# Minibinder design against mouse retinol-binding protein 1

Target, mouse retinol-binding protein 1: MPVDFNGYWKMLSNENFEEYLRALDVNVALRKIANLLKPDKEIVQDGDHMIIRTLSTFRNYIMDFQVGKEFEEDLTGIDDRKCMTTVSWDGDKLQCVQKGEKEGRGWTQWIEGDELHLEMRAEGVICKQVFKKVH

Starting minibinder: MSELMRKYKRQLKQSGFFSEEELEEAFDEEEEKTGREPSSEEEGEEIDENIVRSAFQRKMNREIGAEGLSEDEAIEKYKEYLRRQ

Folding the sequences together gives this model.
């Protein structure tokens, strides 16, 4: 049975996010603003088709992809880069590789009970976020 | 105001997240406290964070109607806001 990420998720914690953004060359003003935000996640999962919306009062970021299919990811609003991105299953976890300028860029997402866990990586820096399911 | 602080202010204005009034008041508050260049990278980052936190607090106070109140009064106003949903 595949893991079900469907739902609306509110942020509980956001560890080391500013250093992650610094590794992506995000300027100080945007890092300070972003580090104050507590974006929600809205996930719609239909088989291997996923839409992940990261929603805040400042900026939204939308991923719309097919698991297992490489696509060009436009990271405008994050670090304004483009990556060749593949998202795949690794057991019960969703693994993402973002191929481009930054080494080791990617993320891992999984569920523990009613918590959504996200580990983001770039240039050896790790940011860990946890979200709670609201509905 | 130093060139680095002018650049930071421009970047914050360009973000569109804060109003001009929120930023001007936050910068004025921090300049009153320090008035000089930071003596270390750590002090510089603390000043940068203080400005954004001050601007954010001013933004929230305007949204909940708590401008000009003492800290205790603003907390009570925030509690009322939460009760109303």
């Amino acid at each position: 049975m595949p893991v079900d990420f469907n739902g609306y998720w509110k942020m509980l914690s956001n560890e080391n996010f500013e250093e992650y953004l610094r590794a992506l060359d995000v300027n100080v003003a945007l890092r300070k603003i972003a580090n104050l935000l507590k974006p929600d996640k809205e996930i719609v999962q239909d088989g291997d088709h996923m839409i992940i919306r990261t929603l805040s009062t400042f900026r939204n970021y939308i991923m719309d992809f097919q698991v297992g299919k490489e696509f060009e990811e436009d990271l405008t609003g994050i670090d304004d880069r483009k990556c060749m991105t593949t998202v795949s299953w690794d057991g019960d976890k969703l693994q993402c590789v973002q191929k481009g300028e930054k080494e080791g860029r990617g993320w891992t997402q999984w569920i523990e009970g009613d918590e959504l866990h996200l580990e983001m990586r770039a240039e050896g820096v790790i940011c860990k976020q946890v979200f709670k399911k609201v509905h | 105001m130093s060139e680095l602080m002018r650049k930071y202010k421009r970047q914050l204005k360009q973000s569109g997240f804060f109003s001009e009034e929120e930023l001007e008041e936050a910068f004025d508050e921090e300049e009153e406290k320090t008035g000089r260049e930071p003596s270390s990278e750590e002090e510089g980052e603390e000043i940068d964070e203080n400005i954004v936190r001050s601007a954010f607090q001013r933004k929230m106070n305007r949204e909940i109607g708590a401008e000009g109140l003492s800290e205790d009064e603003a907390i009570e106003k925030y509690k009322e806001y939460l009760r109303r949903q």

All structures and binding effects described here are computed, and none is measured.

## E45→I + V52→I

With E45→I + V52→I, the variant is expected to be a weaker binder than the starting design, which remains the template for further substitutions. In binder helix 3, I45 gives up a salt bridge to target R22, while I52 keeps valine's contacts with target K32 and L36. The pose shifts, and binder Y8 and Q11 leave target V28 and N27. Either substitution could be responsible.

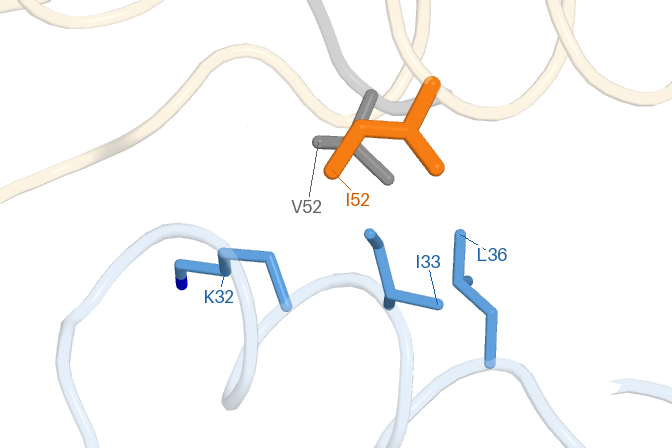
V52→I beside target K32, I33 and L36, with the old side chain gray, the new one orange and target residues blue. The close-ups each come from a single predicted structure, whose polar contacts are dashed; a bond that most other predictions lack is treated as absent in the text.

## S15→P + F18→E

The modelled interface deteriorates sharply with S15→P + F18→E. In the template, S15 in helix 1 grazes target L30, I33 and F58, and loop residue F18 rests on target I33. The variant cannot be placed reliably. Proline may disrupt the helix, and glutamate would bring charge to a hydrophobic patch.

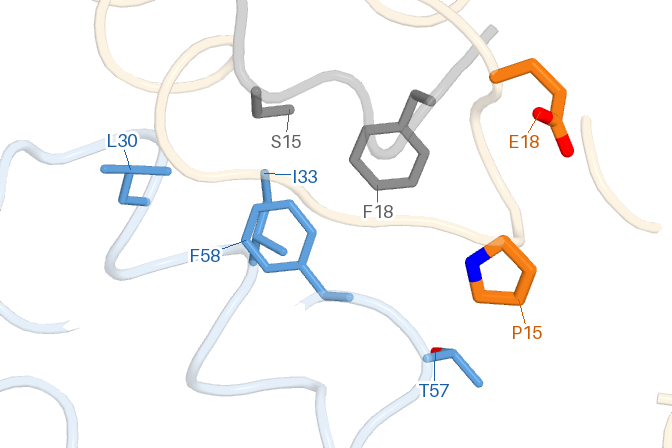
S15→P + F18→E laid onto the template's pose, near target L30, I33 and F58.

## L12→V + E49→H

L12→V + E49→H is expected to give a much weaker binder. Template L12, in helix 1, lies against target A29 and I33, while E49, in helix 3, pairs with target K32. No dependable pose emerges, perhaps because valine has less reach and histidine lacks the negative charge.

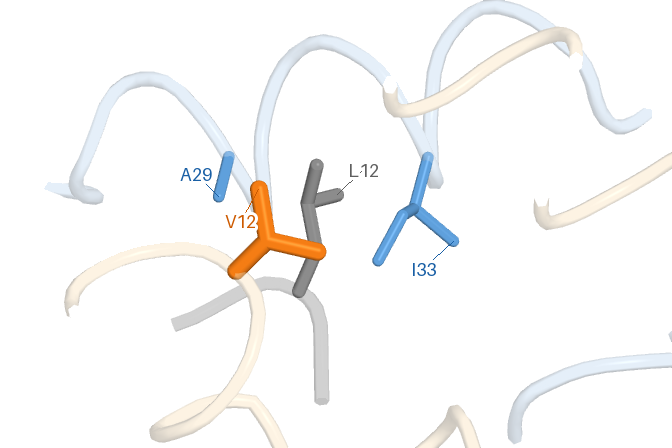
L12→V beside target A29 and I33.

## D48→V + N61→D

With D48→V + N61→D, both in helix 3, the modelled interface improves greatly. Binder D48 only brushes target V28 and K32, whereas V48 packs against K32, whose long hydrocarbon stem plausibly suits valine. Binder position 61 has no lasting contact before or after.

Binder E45 also gains target V28 and a salt bridge to R31, binder V52 trades target L36 for I33, and binder Y8 loses target A29. The contacts point to V48, although its effect is not isolated. This variant becomes the template.

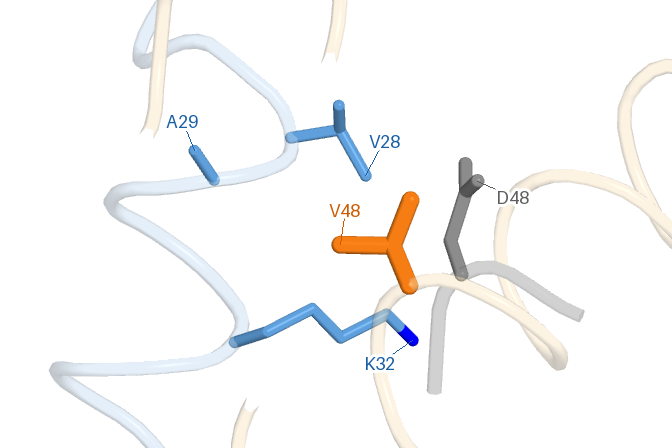
D48→V beside target V28, A29 and K32.

## L12→F + F18→L

The L12→F + F18→L variant is expected to be a weaker binder than the new template. F12 still covers target A29 and I33, but the smaller L18 loses I33, which may account for the decline. Binder S15 and F56 pick up target L30 and T57, while binder I75 leaves target L36.

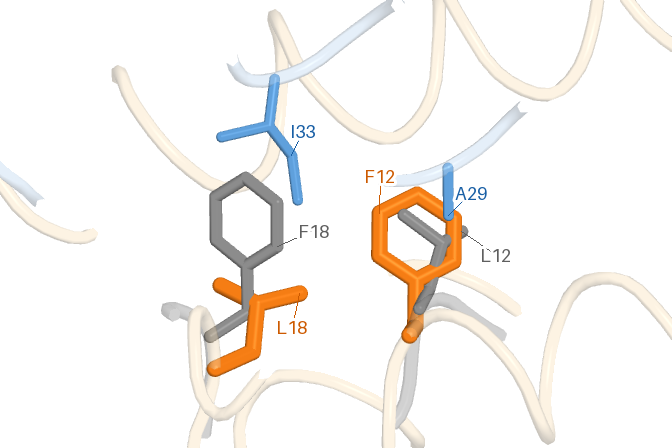
L12→F + F18→L next to target A29 and I33.

## L12→K + E76→L

Under L12→K + E76→L, the modelled interface deteriorates severely, leaving no trustworthy pose. Lysine would put a charge where binder L12 meets the nonpolar target residues A29 and I33. In helix 4, leucine cannot reproduce the salt bridge from binder E76 to target K10. Both changes may contribute.

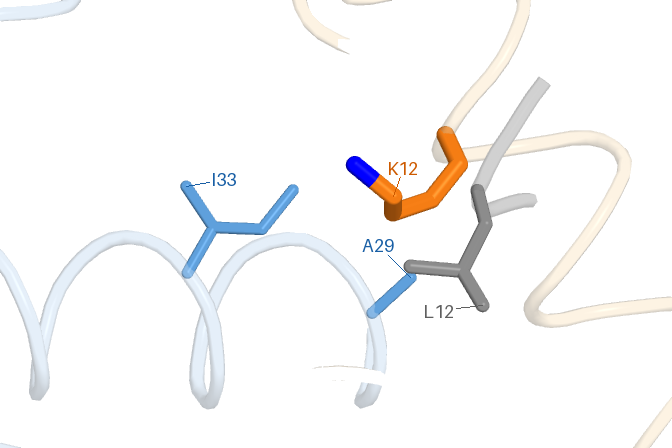
L12→K superimposed on the template's pose, by target A29 and I33.

## E45→R + R83→A

A weaker binder is expected from E45→R + R83→A. Template E45 bridges to target R22 and R31, despite lying near the acidic target E18. R45 keeps contact with target V28 but loses both bridges and sits close to R22, which probably repels it. In helix 4, A83 gives up a faint contact with target Y8, and binder I75 loses target L36.

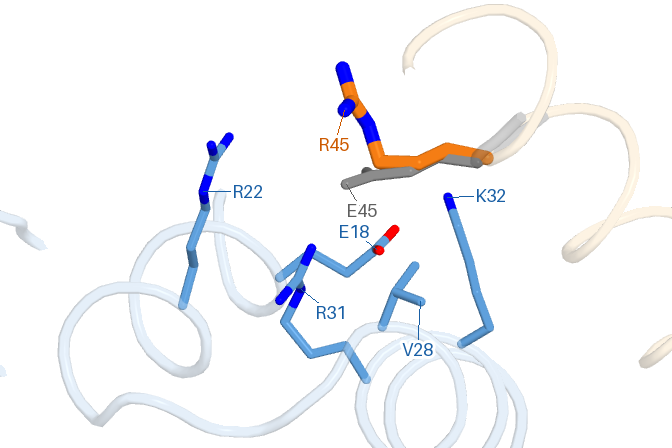
E45→R among target E18, R22, V28 and R31.

## L12→Y + S15→D

L12→Y + S15→D makes the modelled interface deteriorate greatly. Binder Y12 retains target A29 but loses I33, suggesting that the bulky, polar-tipped ring fits poorly. D15 presses more closely than serine on target L30 and F58, an unlikely home for a carboxylate. Binder V48, E76 and L82 also lose packing against target K32, K10 and T57, though binder F56 gains target L37.

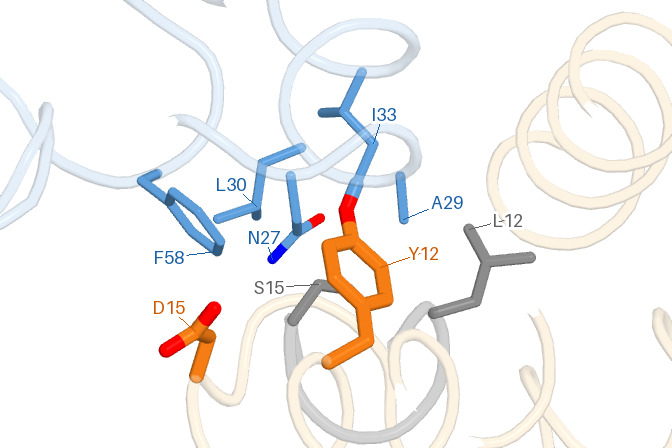
L12→Y + S15→D near target A29, L30, I33 and F58.

## E45→F + K79→L

The variant carrying E45→F + K79→L is expected to be a far weaker binder. Template K79, in helix 4, forms a salt bridge with target D40 and a hydrogen bond to the backbone of target K38. Leucine can make neither and settles against target S56 and T57. F45 keeps target V28 without the arginine bridges, and binder E76 loses its packing against target K10.

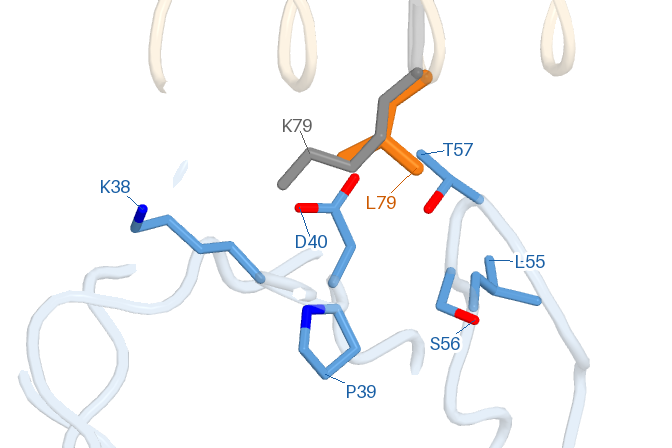
K79→L near target K38, D40, S56 and T57.

## E45→F + K79→R

With E45→F + K79→R, the modelled interface deteriorates. F45 lies against target R22 and V28 without salt bridges. R79 preserves lysine's bonds to target D40 and K38 and adds one to the backbone of target L55, but approaches the like-charged target K10, against which binder E76 no longer packs. The decline is smaller than with E45→F + K79→L, suggesting that position 79 favors a positively charged hydrogen-bond donor.

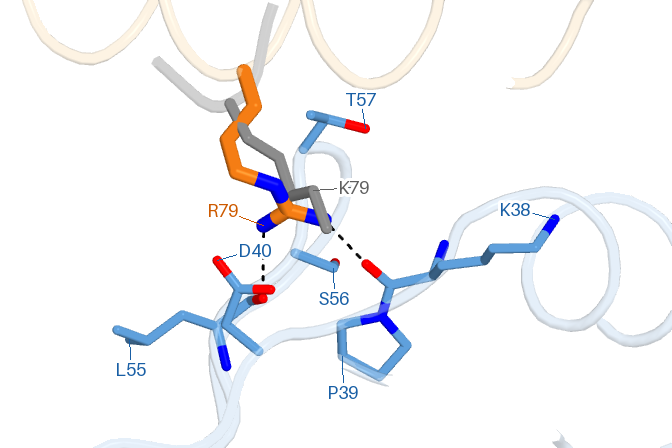
K79→R near target K38, D40 and L55.

## S15→A + E45→I

S15→A + E45→I leaves predicted binding about the same, and the template is retained. Binder A15 rests on target L30, which serine only skims. I45 keeps target V28 but loses the bridges to R22 and R31. Either those bridges are dispensable, or the nonpolar, helix-friendly alanine offsets their loss.

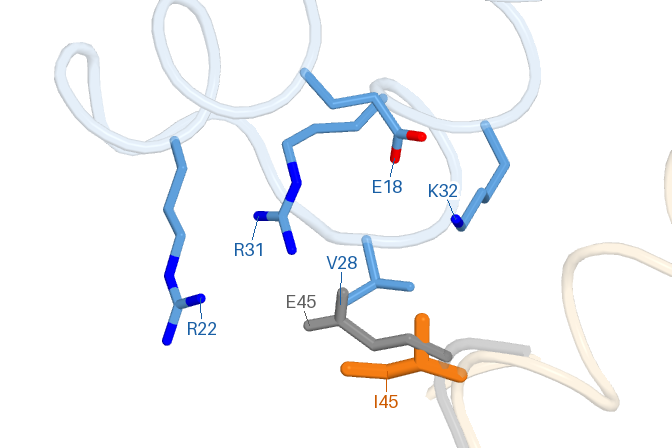
E45→I among target R22, V28 and R31.

## E41→F + E45→K

A much weaker binder is expected with E41→F + E45→K, and its placement is uncertain. In template helix 3, E41 lightly touches target R22, and E45 pairs with target R22 and R31. Removing both acids and adding a lysine probably makes this surface a poor match for the arginines.

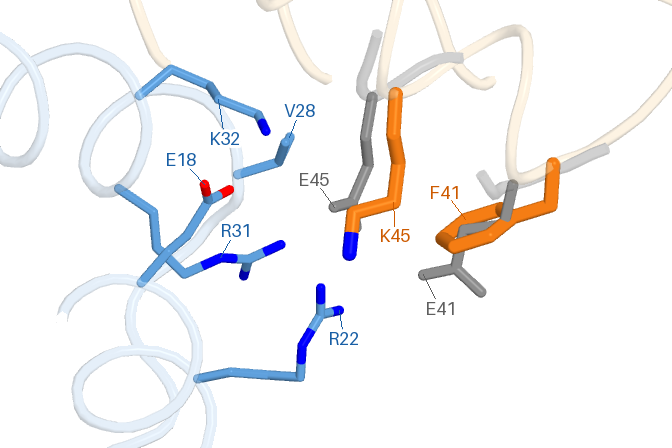
E41→F + E45→K laid onto the template's pose, near target E18, R22 and R31.

## F17→R + E45→T

The modelled interface deteriorates drastically under F17→R + E45→T, with no reliable pose. Binder loop residue F17 normally sits against target I33 and F58, hydrophobic partners that are likely to suit arginine poorly. Threonine also removes the charge at binder position 45, so the two effects cannot be separated.

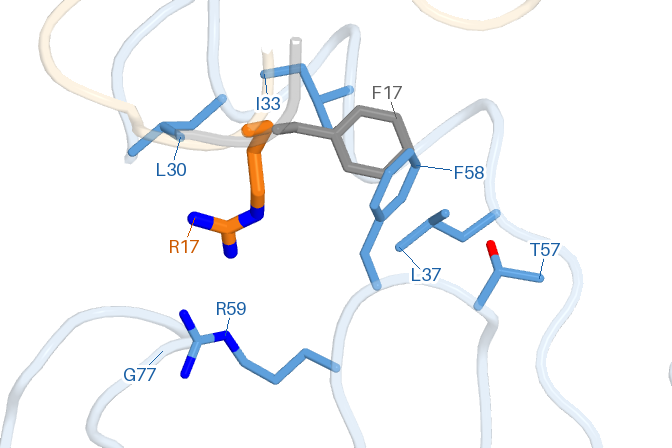
F17→R near target I33, T57, F58 and R59.

## L12→V + E71→P

L12→V + E71→P is expected to yield a far weaker binder. The shorter V12 reaches target A29 but no longer I33. P71 loses glutamate's contact with target L36 and may distort binder helix 4. Packing also disappears between binder V48, I75 and E76 and target K32, L36 and K10, respectively.

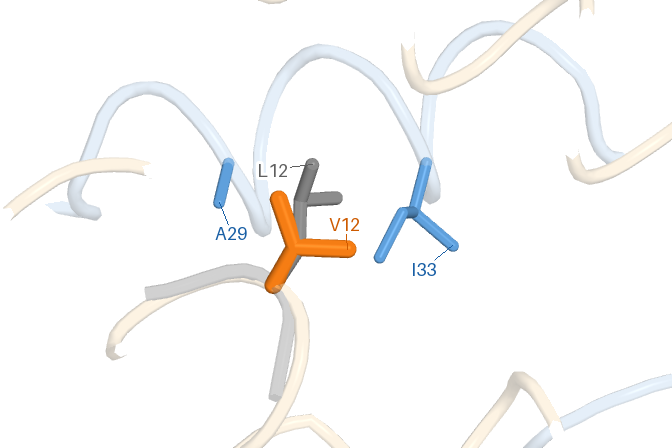
L12→V next to target A29 and I33.

## E45→K + K79→M

With E45→K + K79→M, the modelled interface deteriorates strongly. K45 still touches target V28 but faces R22 and R31 with a like charge. M79 lies against target D40 and S56 without lysine's salt bridge or backbone hydrogen bond. Binder Q11 and R83 gain contacts with target A29 and Y8, while binder I75 and E76 lose packing. Poorer charge pairing at both substituted sites is a likely cause.

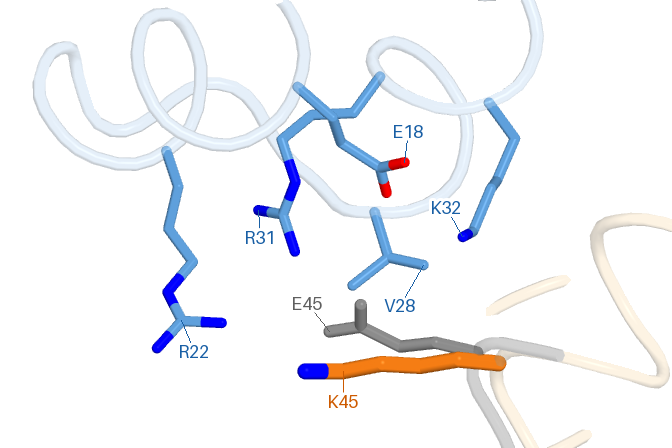
E45→K among target E18, R22, V28 and R31.

## F17→R + F18→S

The F17→R + F18→S variant is expected to be a much weaker binder. Both template phenylalanines contact target I33, and F17 also meets target F58. With polar side chains in their place, no convincing pose is found, consistent with the loop acting as a hydrophobic anchor.

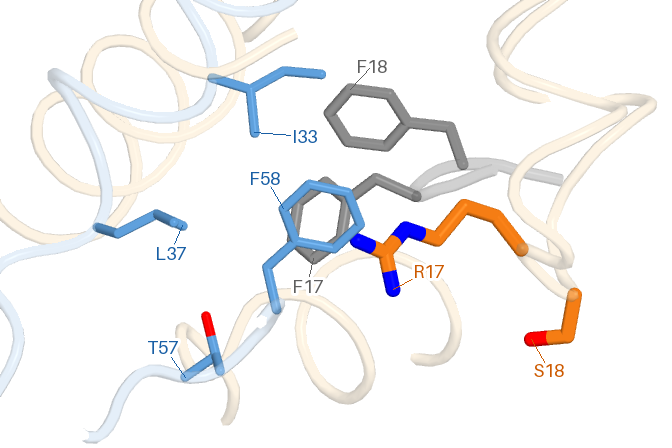
F17→R + F18→S superimposed on the template's pose, by target I33, L37, T57 and F58.

## I47→R + Q57→R

I47→R + Q57→R is expected to give a stronger binder, and this variant becomes the template. Neither helix 3 position holds a persistent target contact before or after, and binder E71 and I75 lose target L36. The contacts do not explain the gain.

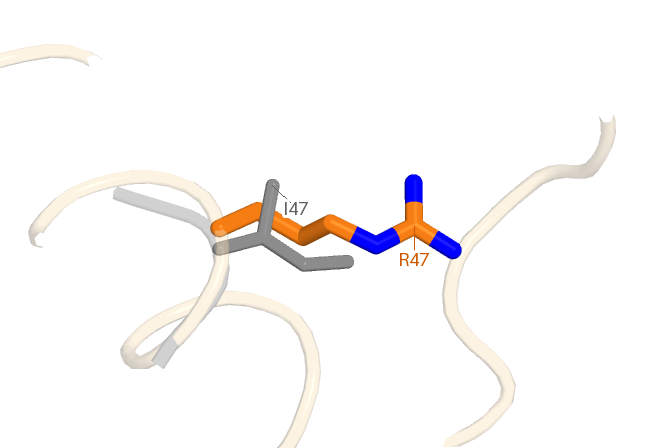
I47→R, with no target residue near enough to be drawn.

## Final design: I47→R + D48→V + Q57→R + N61→D

The best design overall is: MSELMRKYKRQLKQSGFFSEEELEEAFDEEEEKTGREPSSEEEGEERVENIVRSAFRRKMDREIGAEGLSEDEAIEKYKEYLRRQ

Its interface is modelled with confidence, and it is expected to be a far stronger binder than the starting design.

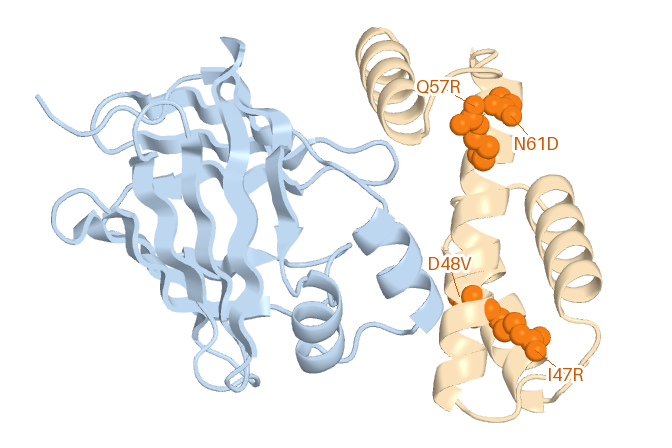
The final complex, with the target pale blue, the binder pale orange and side chains that differ from the start as orange spheres.

## What the target wants from a binder

The predictions favor hydrophobic coverage of the target helix around V28, A29, K32, I33 and L36, and of nearby T57 and F58. Binder L12, F17, F18, V48, V52 and F56 provide it. Leucine at 12, aromatic rings at 17 and 18, and a compact nonpolar residue at 48 are the favored choices, though paired substitutions leave individual contributions uncertain.

Around this patch, the predictions favor complementary charges: binder E49 with target K32, binder D72 with target K38, and binder K79 and R83 with target D40. Position 79 appears to need a basic side chain that also bonds to the target backbone. Glutamate at binder position 45 suits target R22 and R31, although isoleucine is tolerated alongside S15→A.

The modelled results argue against charged residues at binder positions 12, 15, 17 and 18, positive charge at 45, nonpolar replacements at 79, and proline in the contacting helices.